User: An arginine on one of the target's helices sits among the heavy-chain loops of my antibody Fv design. The target is the probable glycerol dehydratase-reactivating factor small subunit from Citrobacter freundii.

Target: MSLSSPGVHLFYHSRWQGTRVLDELCWGLEEQGVPCRAICCDDHDCALALGKLAAKSSTLRVGLGLNATGDIALTHAQLPEDRALVCGHTRAGTAQIRTLGANAGQLVKVLPFSEIK

Starting design: VH: QVQLQQSGPRLVRPSQTLSLTCAISGDSISNSNVDWSWIRQSPSRGLEWLGRTLVDKKVENDYAVSVKSRITVNPDTSRNQFTLQLNSVTPEDTALYYCARENLYDDDSYGEGLAYWGQGTLVTVSS VL: QSALTQPASVSGSPGQSITISCTGTSSDVRYDNAFNWYQQHPDKAPKVLLYEVSKRASGVSSRFSGSKSGNTASLTISGLQAEDQADYHCSSYNSNHEEVFGGGTKLTVL

Structure prediction before any mutation:
């Protein structure tokens, strides 16, 4: 896998390795034509912290975080450290998780445009 | 096969601590793909989820708001079991108590949800 | 009071279909697809029947089906059999990610 290829990064707690949750998030992105790179990261308890790391590591500047308790955060590298764009949870079911992945892909297509003042 | 075996006293006096144990066979309490839960059942309130513990690099606990000030769930990895402690009990805590394993994702066996239950322990809170 | 509302009892004759409803508020039904159903026979622990509204647990008969509309989930049992006589509980997850249950429905097979 080329690390130079654009994609949304998903940083996830190791408990989710090989789970349907990861597949649904990535499939949602792929439905939008956006590659997903899932990276296991046990360094943070907070989904938003994982999402920010993911966003900062991605050339698309959009990241997803999934922590041990099932919290999901979608965020952007340029947002304040305490802000997520969307929050979700694994208990919402696989269809809603798929939609969250798709929303991440839609976000990539829109967010590069900052407001010009 | 996964089995959950409960033990603990059936009679507790008001203001005392209710303490129950759930022993696990066929799985490990350190299984990070599941949560370990306590649920109780009474005629007046039906089924009532009390809390869960997840054992991974550290212990993570979630408790129902209704009992959060009085409940502790303690995993014991050396004995492959977990305990419920409910402090300051009243007669309203009289119920049939269950431990359960919650599957976190759809698998080949039982899907998501409370898939494995202990046998139940009827606890009476009375003078 | 139970977080989710179910009828206290329903009845039906062998071979008929019955439906049990389960309704909650938006805060008690936080996620559209997170309804579960449990069957409980006397003196036994509950057994999961359905999860994610309509998905059957392993070994559960296709006579059990589920659906939802808004904050109301429905369990349908077709081809009712004597062994279906039991209590049925629905559950969901609230805004605090606590599992919350209905009050239960006693199904009587006439």
């Amino acid at each position: 896998m080329s690390l130079s290829s654009p994609g949304v990064h998903l940083f996830y707690h190791s408990r989710w390795q090989g789970t349907r949750v990861l597949d649904e998030l990535c499939w949602g992105l792929e439905e939008q034509g956006v590659p997903c790179r899932a990276i296991c990261c046990d360094d943070h308890d907070c989904a938003l912290a994982l999402g920010k790391l993911a966003a900062k590591s991605s050339t698309l500047r959009v990241g997803l975080g999934l922590n041990a308790t099932g919290d999901i955060a979608l965020t952007h590298a340029q947002l304040p450290e305490d802000r997520a764009l969307v929050c979700g949870h694994t208990r919402a079911g696989t269809a809603q998780i798929r939609t969250l992945g798709a929303n991440a892909g839609q976000l990539v297509k829109v967010l590069p445009f900052s407001e010009i003042k | 096969q996964v089995q959950l075996q409960q033990s603990g006293p059936r009679l507790v006096r008001p203001s005392q601590t209710l303490s129950l144990t759930c022993a696990i066979s066929g799985d490990s309490i350190s299984n990070s793909n599941v949560d370990w839960s306590w649920i109780r059942q009474s005629p007046s309130r039906g089924l009532e989820w009390l809390g869960r513990t997840l054992v991974d690099k550290k212990v993570e606990n979630d408790y129902a708001v209704s009992v959060k000030s009085r409940i502790t769930v303690n995993p014991d990895t050396s004995r492959n079991q977990f305990t419920l402690q409910l402090n300051s009990v009243t007669p309203e805590d009289t119920a049939l108590y269950y431990c359960a394993r919650e599957n976190l994702y759809d698998d080949d066996s039982y899907g998501e949800g409370l898939a494995y239950w202990g046998q139940g322990t009827l606890v009476t809170v009375s003078s | 009071q139970s977080a989710l509302t179910q009828p206290a009892s329903v009845s039906g004759s062998p071979g008929q279909s019955i439906t049990i409803s389960c309704t909650g508020t938006s805060s008690d039904v936080r996620y559209d697809n997170a309804f579960n159903w449990y069957q409980q026979h006397p003196d036994k622990a509950p057994k999961v029947l359905l999860y994610e509204v309509s998905k059957r647990a392993s070994g559960v008969s296709s006579r059990f089906s589920g659906s939802k509309s808004g904050n109301t989930a429905s369990l349908t049992i077709s081809g009712l059999q004597a062994e279906d006589q039991a209590d049925y509980h629905c559950s969901s997850y609230n805004s605090n990610h606590e599992e919350v249950f209905g009050g239960g429905t006693k199904l009587t097979v006439l």

How do they meet?

Expert: All structures and outcomes here are computed predictions, not measurements. Numbering runs sequentially along each chain.

That arginine, target Arg15, forms a salt bridge with heavy-chain Asp35, lies against heavy-chain Leu54 and hydrogen-bonds to the backbone of heavy-chain Ser32 and Val34. Target Arg91 pairs with heavy-chain Asp35 and Glu102 and touches light-chain Tyr31 and Tyr93. This design is the baseline until another outranks it.

User: What happens in the first round, with heavy-chain L54Q+Y105Q and light-chain Y93D?

Expert: The predicted effect is negative. Heavy-chain Leu54 and light-chain Tyr93 originally cover target Arg15 and Arg91, while heavy-chain Tyr105 grazes target Thr19. Polar replacements may sacrifice that packing, but the variant has no reliable placement.

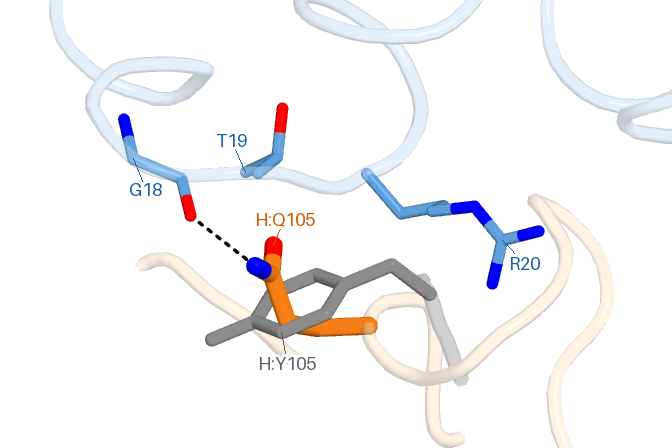
Heavy-chain Y105Q, with the old side chain gray, the new one orange, and target Gly18, Thr19 and Arg20 blue. Each close-up shows one of several predicted models, with close polar atoms joined by dashes; some don't hold up in repeat predictions, and the text doesn't count them.

User: What about heavy-chain R52Y with light-chain E52R+H97Y?

Expert: That ranks worse. It removes a positive charge near target Arg91, adds one near target Gly93 and Thr94, and replaces the histidine resting on target His89. The resulting pose is too uncertain to explain the loss.

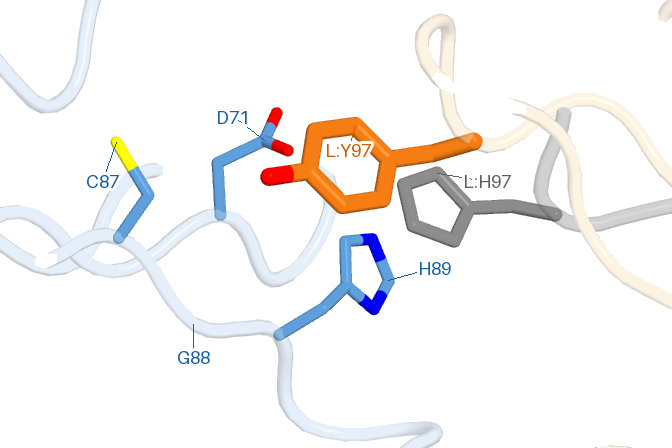
Light-chain H97Y beside target Asp71 and His89.

User: And heavy-chain L54I with light-chain E52H+Y93Q?

Expert: This is predicted to diminish binding. Light-chain Tyr93 offers target Arg91 a ring and a hydrogen bond, and glutamine cannot replace the ring. That is one possible cause, though no dependable pose emerges.

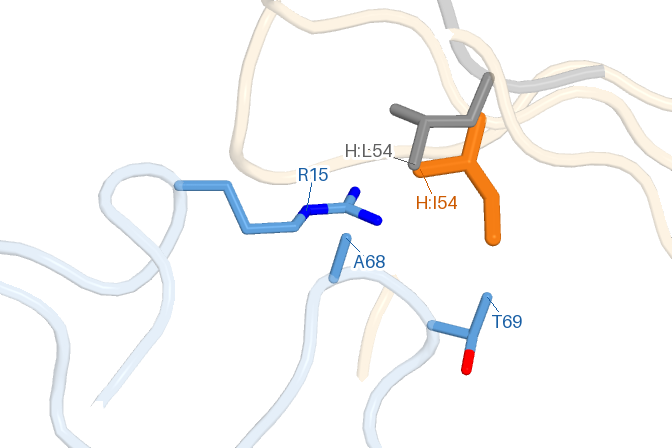
Heavy-chain L54I near target Arg15, Ala68 and Thr69.

User: How about heavy-chain N33W+V34R with light-chain E52H?

Expert: By the model, it is less likely to bind. Heavy-chain Asn33 has no stable contact, but its neighbor Val34 holds target Arg15 through the backbone. Added bulk and positive charge could disturb that loop; the new contacts are unresolved.

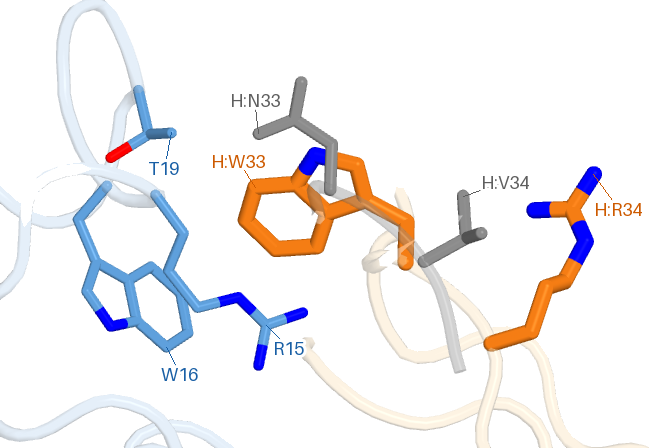
Heavy-chain N33W+V34R with target Arg15, Trp16 and Thr19.

User: What comes of heavy-chain D35Q+R52D with light-chain H97Y?

Expert: It is predicted to be severely damaging. Heavy-chain Asp35 no longer supplies a countercharge to target Arg15 and Arg91, but with simultaneous changes and no trustworthy pose, it cannot take the blame alone.

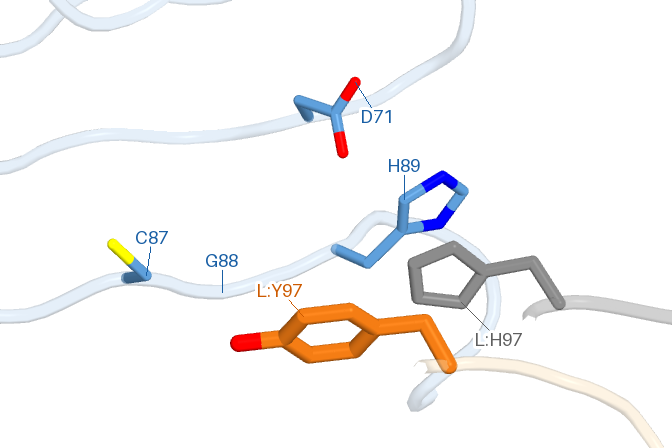
Light-chain H97Y near target Cys87, Gly88 and His89.

User: And heavy-chain D56N alone?

Expert: It ranks about the same, so the baseline stays. The aspartate only brushes target His13, whereas asparagine hydrogen-bonds to the backbone of target Ser14 and Arg15. Heavy-chain Tyr105 also gains hydrogen bonds, perhaps offset by the lost salt bridge between heavy-chain Lys57 and target Asp42.

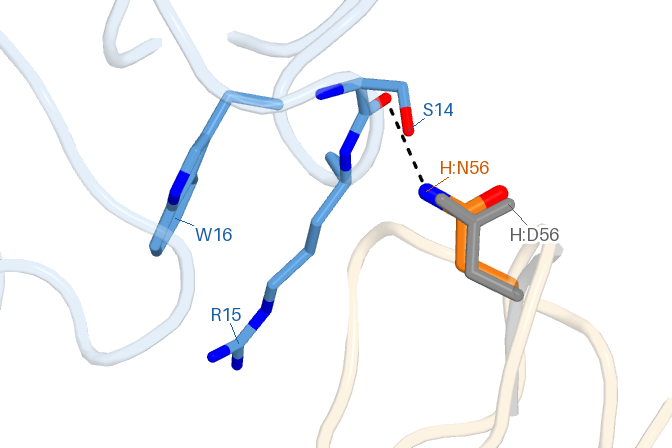
Heavy-chain D56N by target Ser14 and Arg15, with the old binder overlaid on the new pose.

User: What about heavy-chain D35M+E102Q with light-chain Y31M?

Expert: The set is predicted to be tolerated, with no gain, and is not kept. The binder shifts: heavy-chain Met35 and Gln102 lie against target Arg91 without salt bridges, and light-chain residue 31 moves to target Val86. New charge pairs may compensate, joining heavy-chain Arg52 to target Asp71 and heavy-chain Asp56 to target Arg15.

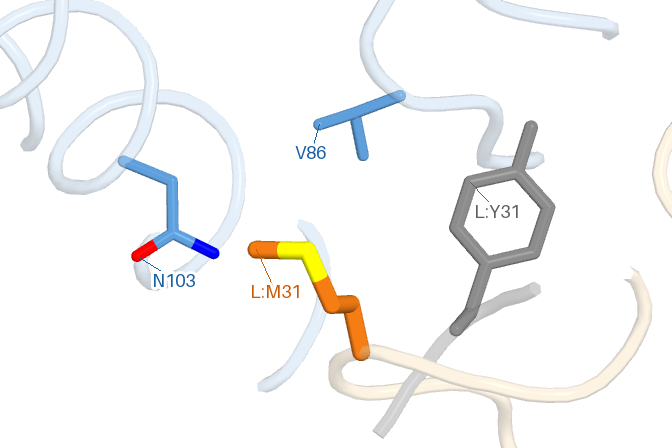
Light-chain Y31M by target Val86 and Asn103, with the old binder overlaid on the new pose.

User: And heavy-chain S32W+L54D with light-chain Y31M?

Expert: The predicted effect is strongly negative. The original heavy-chain residues both engage target Arg15, and light-chain Tyr31 covers target His89, Arg91 and Ala92. Disturbing both patches may be too much, though the model cannot place this variant reliably.

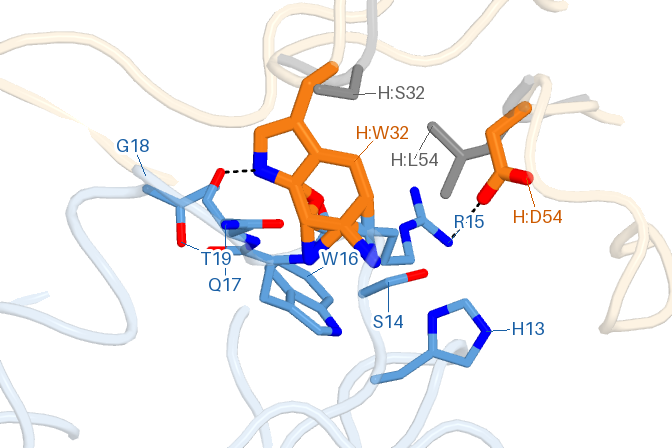
Heavy-chain S32W+L54D by target Arg15 and Trp16, with the old binder overlaid on the new pose.

User: What does heavy-chain D56G do?

Expert: It ranks slightly better and becomes the baseline. Glycine gives up the faint touch on target His13. Light-chain His97 gains a hydrogen bond to target Asp71, while heavy-chain Asp35 and Lys57 lose their salt bridges to target Arg91 and Asp42. Since asparagine also removes the charge without benefit, glycine's size or flexibility may be what helps.

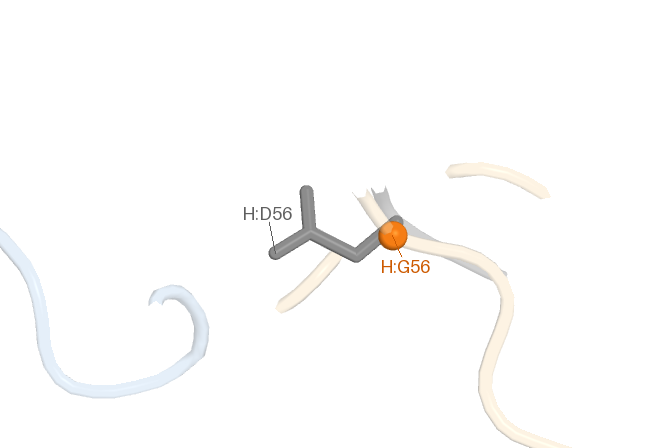
Heavy-chain D56G, with the old binder overlaid on the new pose and no target residue near enough to draw.

User: From there, how do heavy-chain L104K+G111R and light-chain Y93Q fare?

Expert: They rank far worse. In the baseline, heavy-chain Leu104 rests on target Arg15, while heavy-chain Gly111 and light-chain Tyr93 border target Arg91. New positive charges plausibly repel those arginines, but no credible pose confirms it.

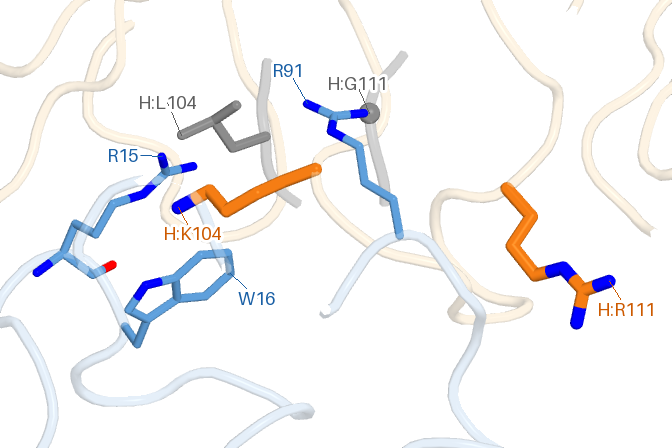
Heavy-chain L104K+G111R with target Arg15, Trp16 and Arg91.

User: And heavy-chain R52T+L54R+Y105L?

Expert: This is predicted to boost binding and is carried forward. On the heavy chain, position 52 still lacks a lasting contact, Arg54 lies against target Arg15 despite their like charges, and Leu105 only skims the target where tyrosine pressed on Thr19 and Arg20. The pose shifts, letting heavy-chain Asn33 hydrogen-bond to target Arg15's backbone and heavy-chain Lys57 rejoin target Asp42. The gain may come from that repositioning.

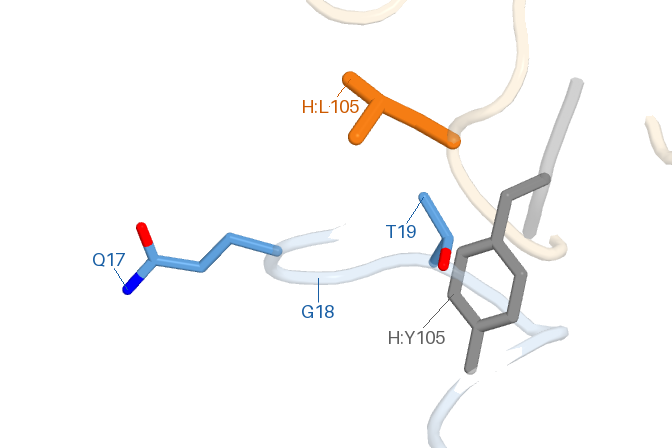
Heavy-chain Y105L by target Gly18 and Thr19, with the old binder overlaid on the new pose.

User: What about heavy-chain N33Q+Y110E with light-chain E52S?

Expert: The predicted effect is slightly positive, making this the baseline. Heavy-chain Gln33 keeps the bond to target Arg15's backbone, while heavy-chain Glu110 leaves target Arg20 and light-chain Ser52 leaves target Gly93 and Thr94. In another shift, heavy-chain Leu105 settles on target Trp16 and heavy-chain Val34 regains target Arg15, which may outweigh the losses.

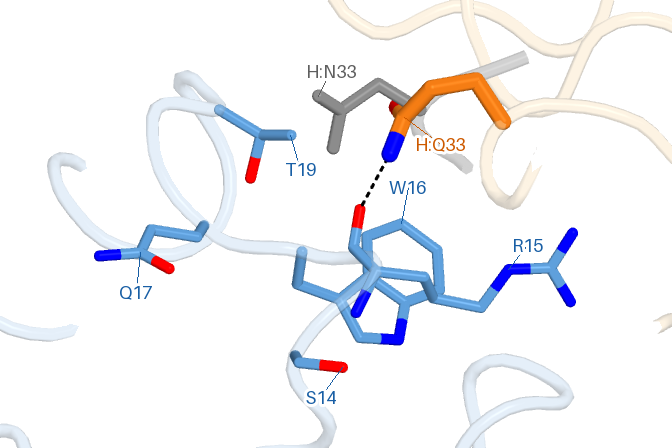
Heavy-chain N33Q near target Ser14, Arg15 and Trp16.

User: How does the round with heavy-chain R54L+G56D and light-chain H97N go?

Expert: The predicted effect is neutral, and the baseline stands. Heavy-chain Leu54 contacts target Arg15 and Ala68 without charge repulsion, and heavy-chain Asp56 hydrogen-bonds to target His13. Light-chain Asn97 stays on target His89 but lacks histidine's bond to target Asp71. Gains and losses may cancel.

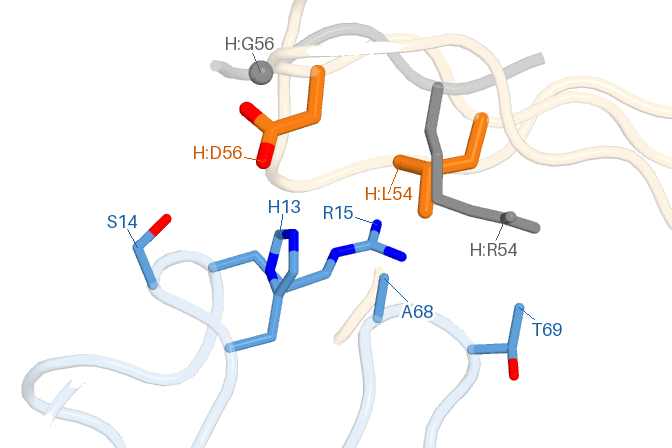
Heavy-chain R54L+G56D with target His13, Arg15 and Ala68.

User: And heavy-chain R54L+E60Y with light-chain H97N?

Expert: That is predicted to be slightly advantageous and is kept. Heavy-chain Leu54 and light-chain Asn97 behave as in the previous round. Heavy-chain Glu60 hydrogen-bonds to target His13 but sits near the like charge of target Asp45; tyrosine instead lies across both and target Ala68. Trading repulsion for packing plausibly helps, although retaining heavy-chain Gly56 also separates these rounds.

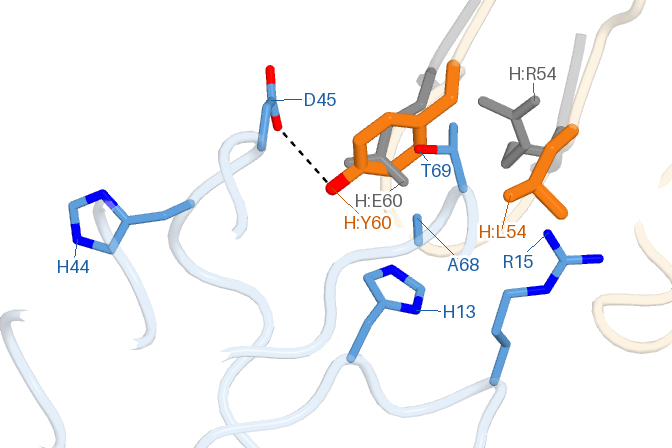
Heavy-chain R54L+E60Y with target His13, Arg15, Asp45 and Ala68.

User: Which design is best overall?

Expert: This last one, which ranks far better than the start, with moderate confidence in its predicted interface. It carries heavy-chain N33Q+R52T+D56G+E60Y+Y105L+Y110E and light-chain E52S+H97N.

Final design: VH: QVQLQQSGPRLVRPSQTLSLTCAISGDSISNSQVDWSWIRQSPSRGLEWLGTTLVGKKVYNDYAVSVKSRITVNPDTSRNQFTLQLNSVTPEDTALYYCARENLLDDDSEGEGLAYWGQGTLVTVSS VL: QSALTQPASVSGSPGQSITISCTGTSSDVRYDNAFNWYQQHPDKAPKVLLYSVSKRASGVSSRFSGSKSGNTASLTISGLQAEDQADYHCSSYNSNNEEVFGGGTKLTVL

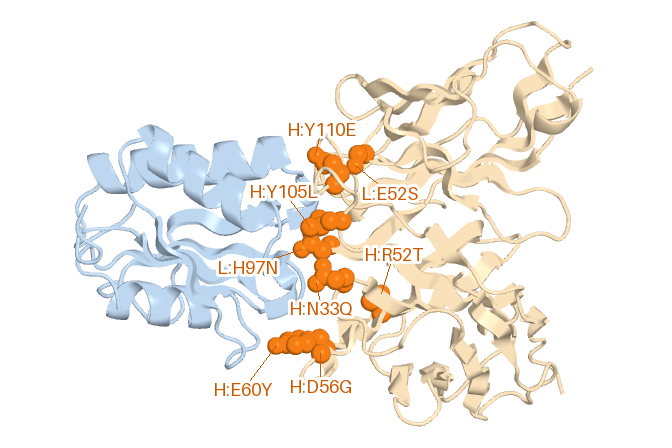
The final complex, with the target pale blue, the binder pale orange and side chains that differ from the start as orange spheres.

User: So what does this target want from a binder?

Expert: The predictions favor surrounding its arginines with acids, hydrogen bonds and nonpolar surfaces. For target Arg15, that means the heavy-chain loop from Ser32 to Asp35, plus heavy-chain Leu54 and Leu104. For target Arg91, it means heavy-chain Glu102 and the rings of light-chain Tyr31 and Tyr93. Nearby, they slightly favor heavy-chain Gly56, while the packing residues heavy-chain Tyr60 and Leu105 are supported only in combination with other changes.

They disfavor combinations that replace light-chain Tyr93, add tryptophan to the heavy-chain loop holding target Arg15, or put positive charges at heavy-chain positions 104 and 111. Charge is no absolute rule, however: heavy-chain Arg54 and the loss of heavy-chain Asp35 and Glu102 are each accommodated in a design whose modelled pose shifts.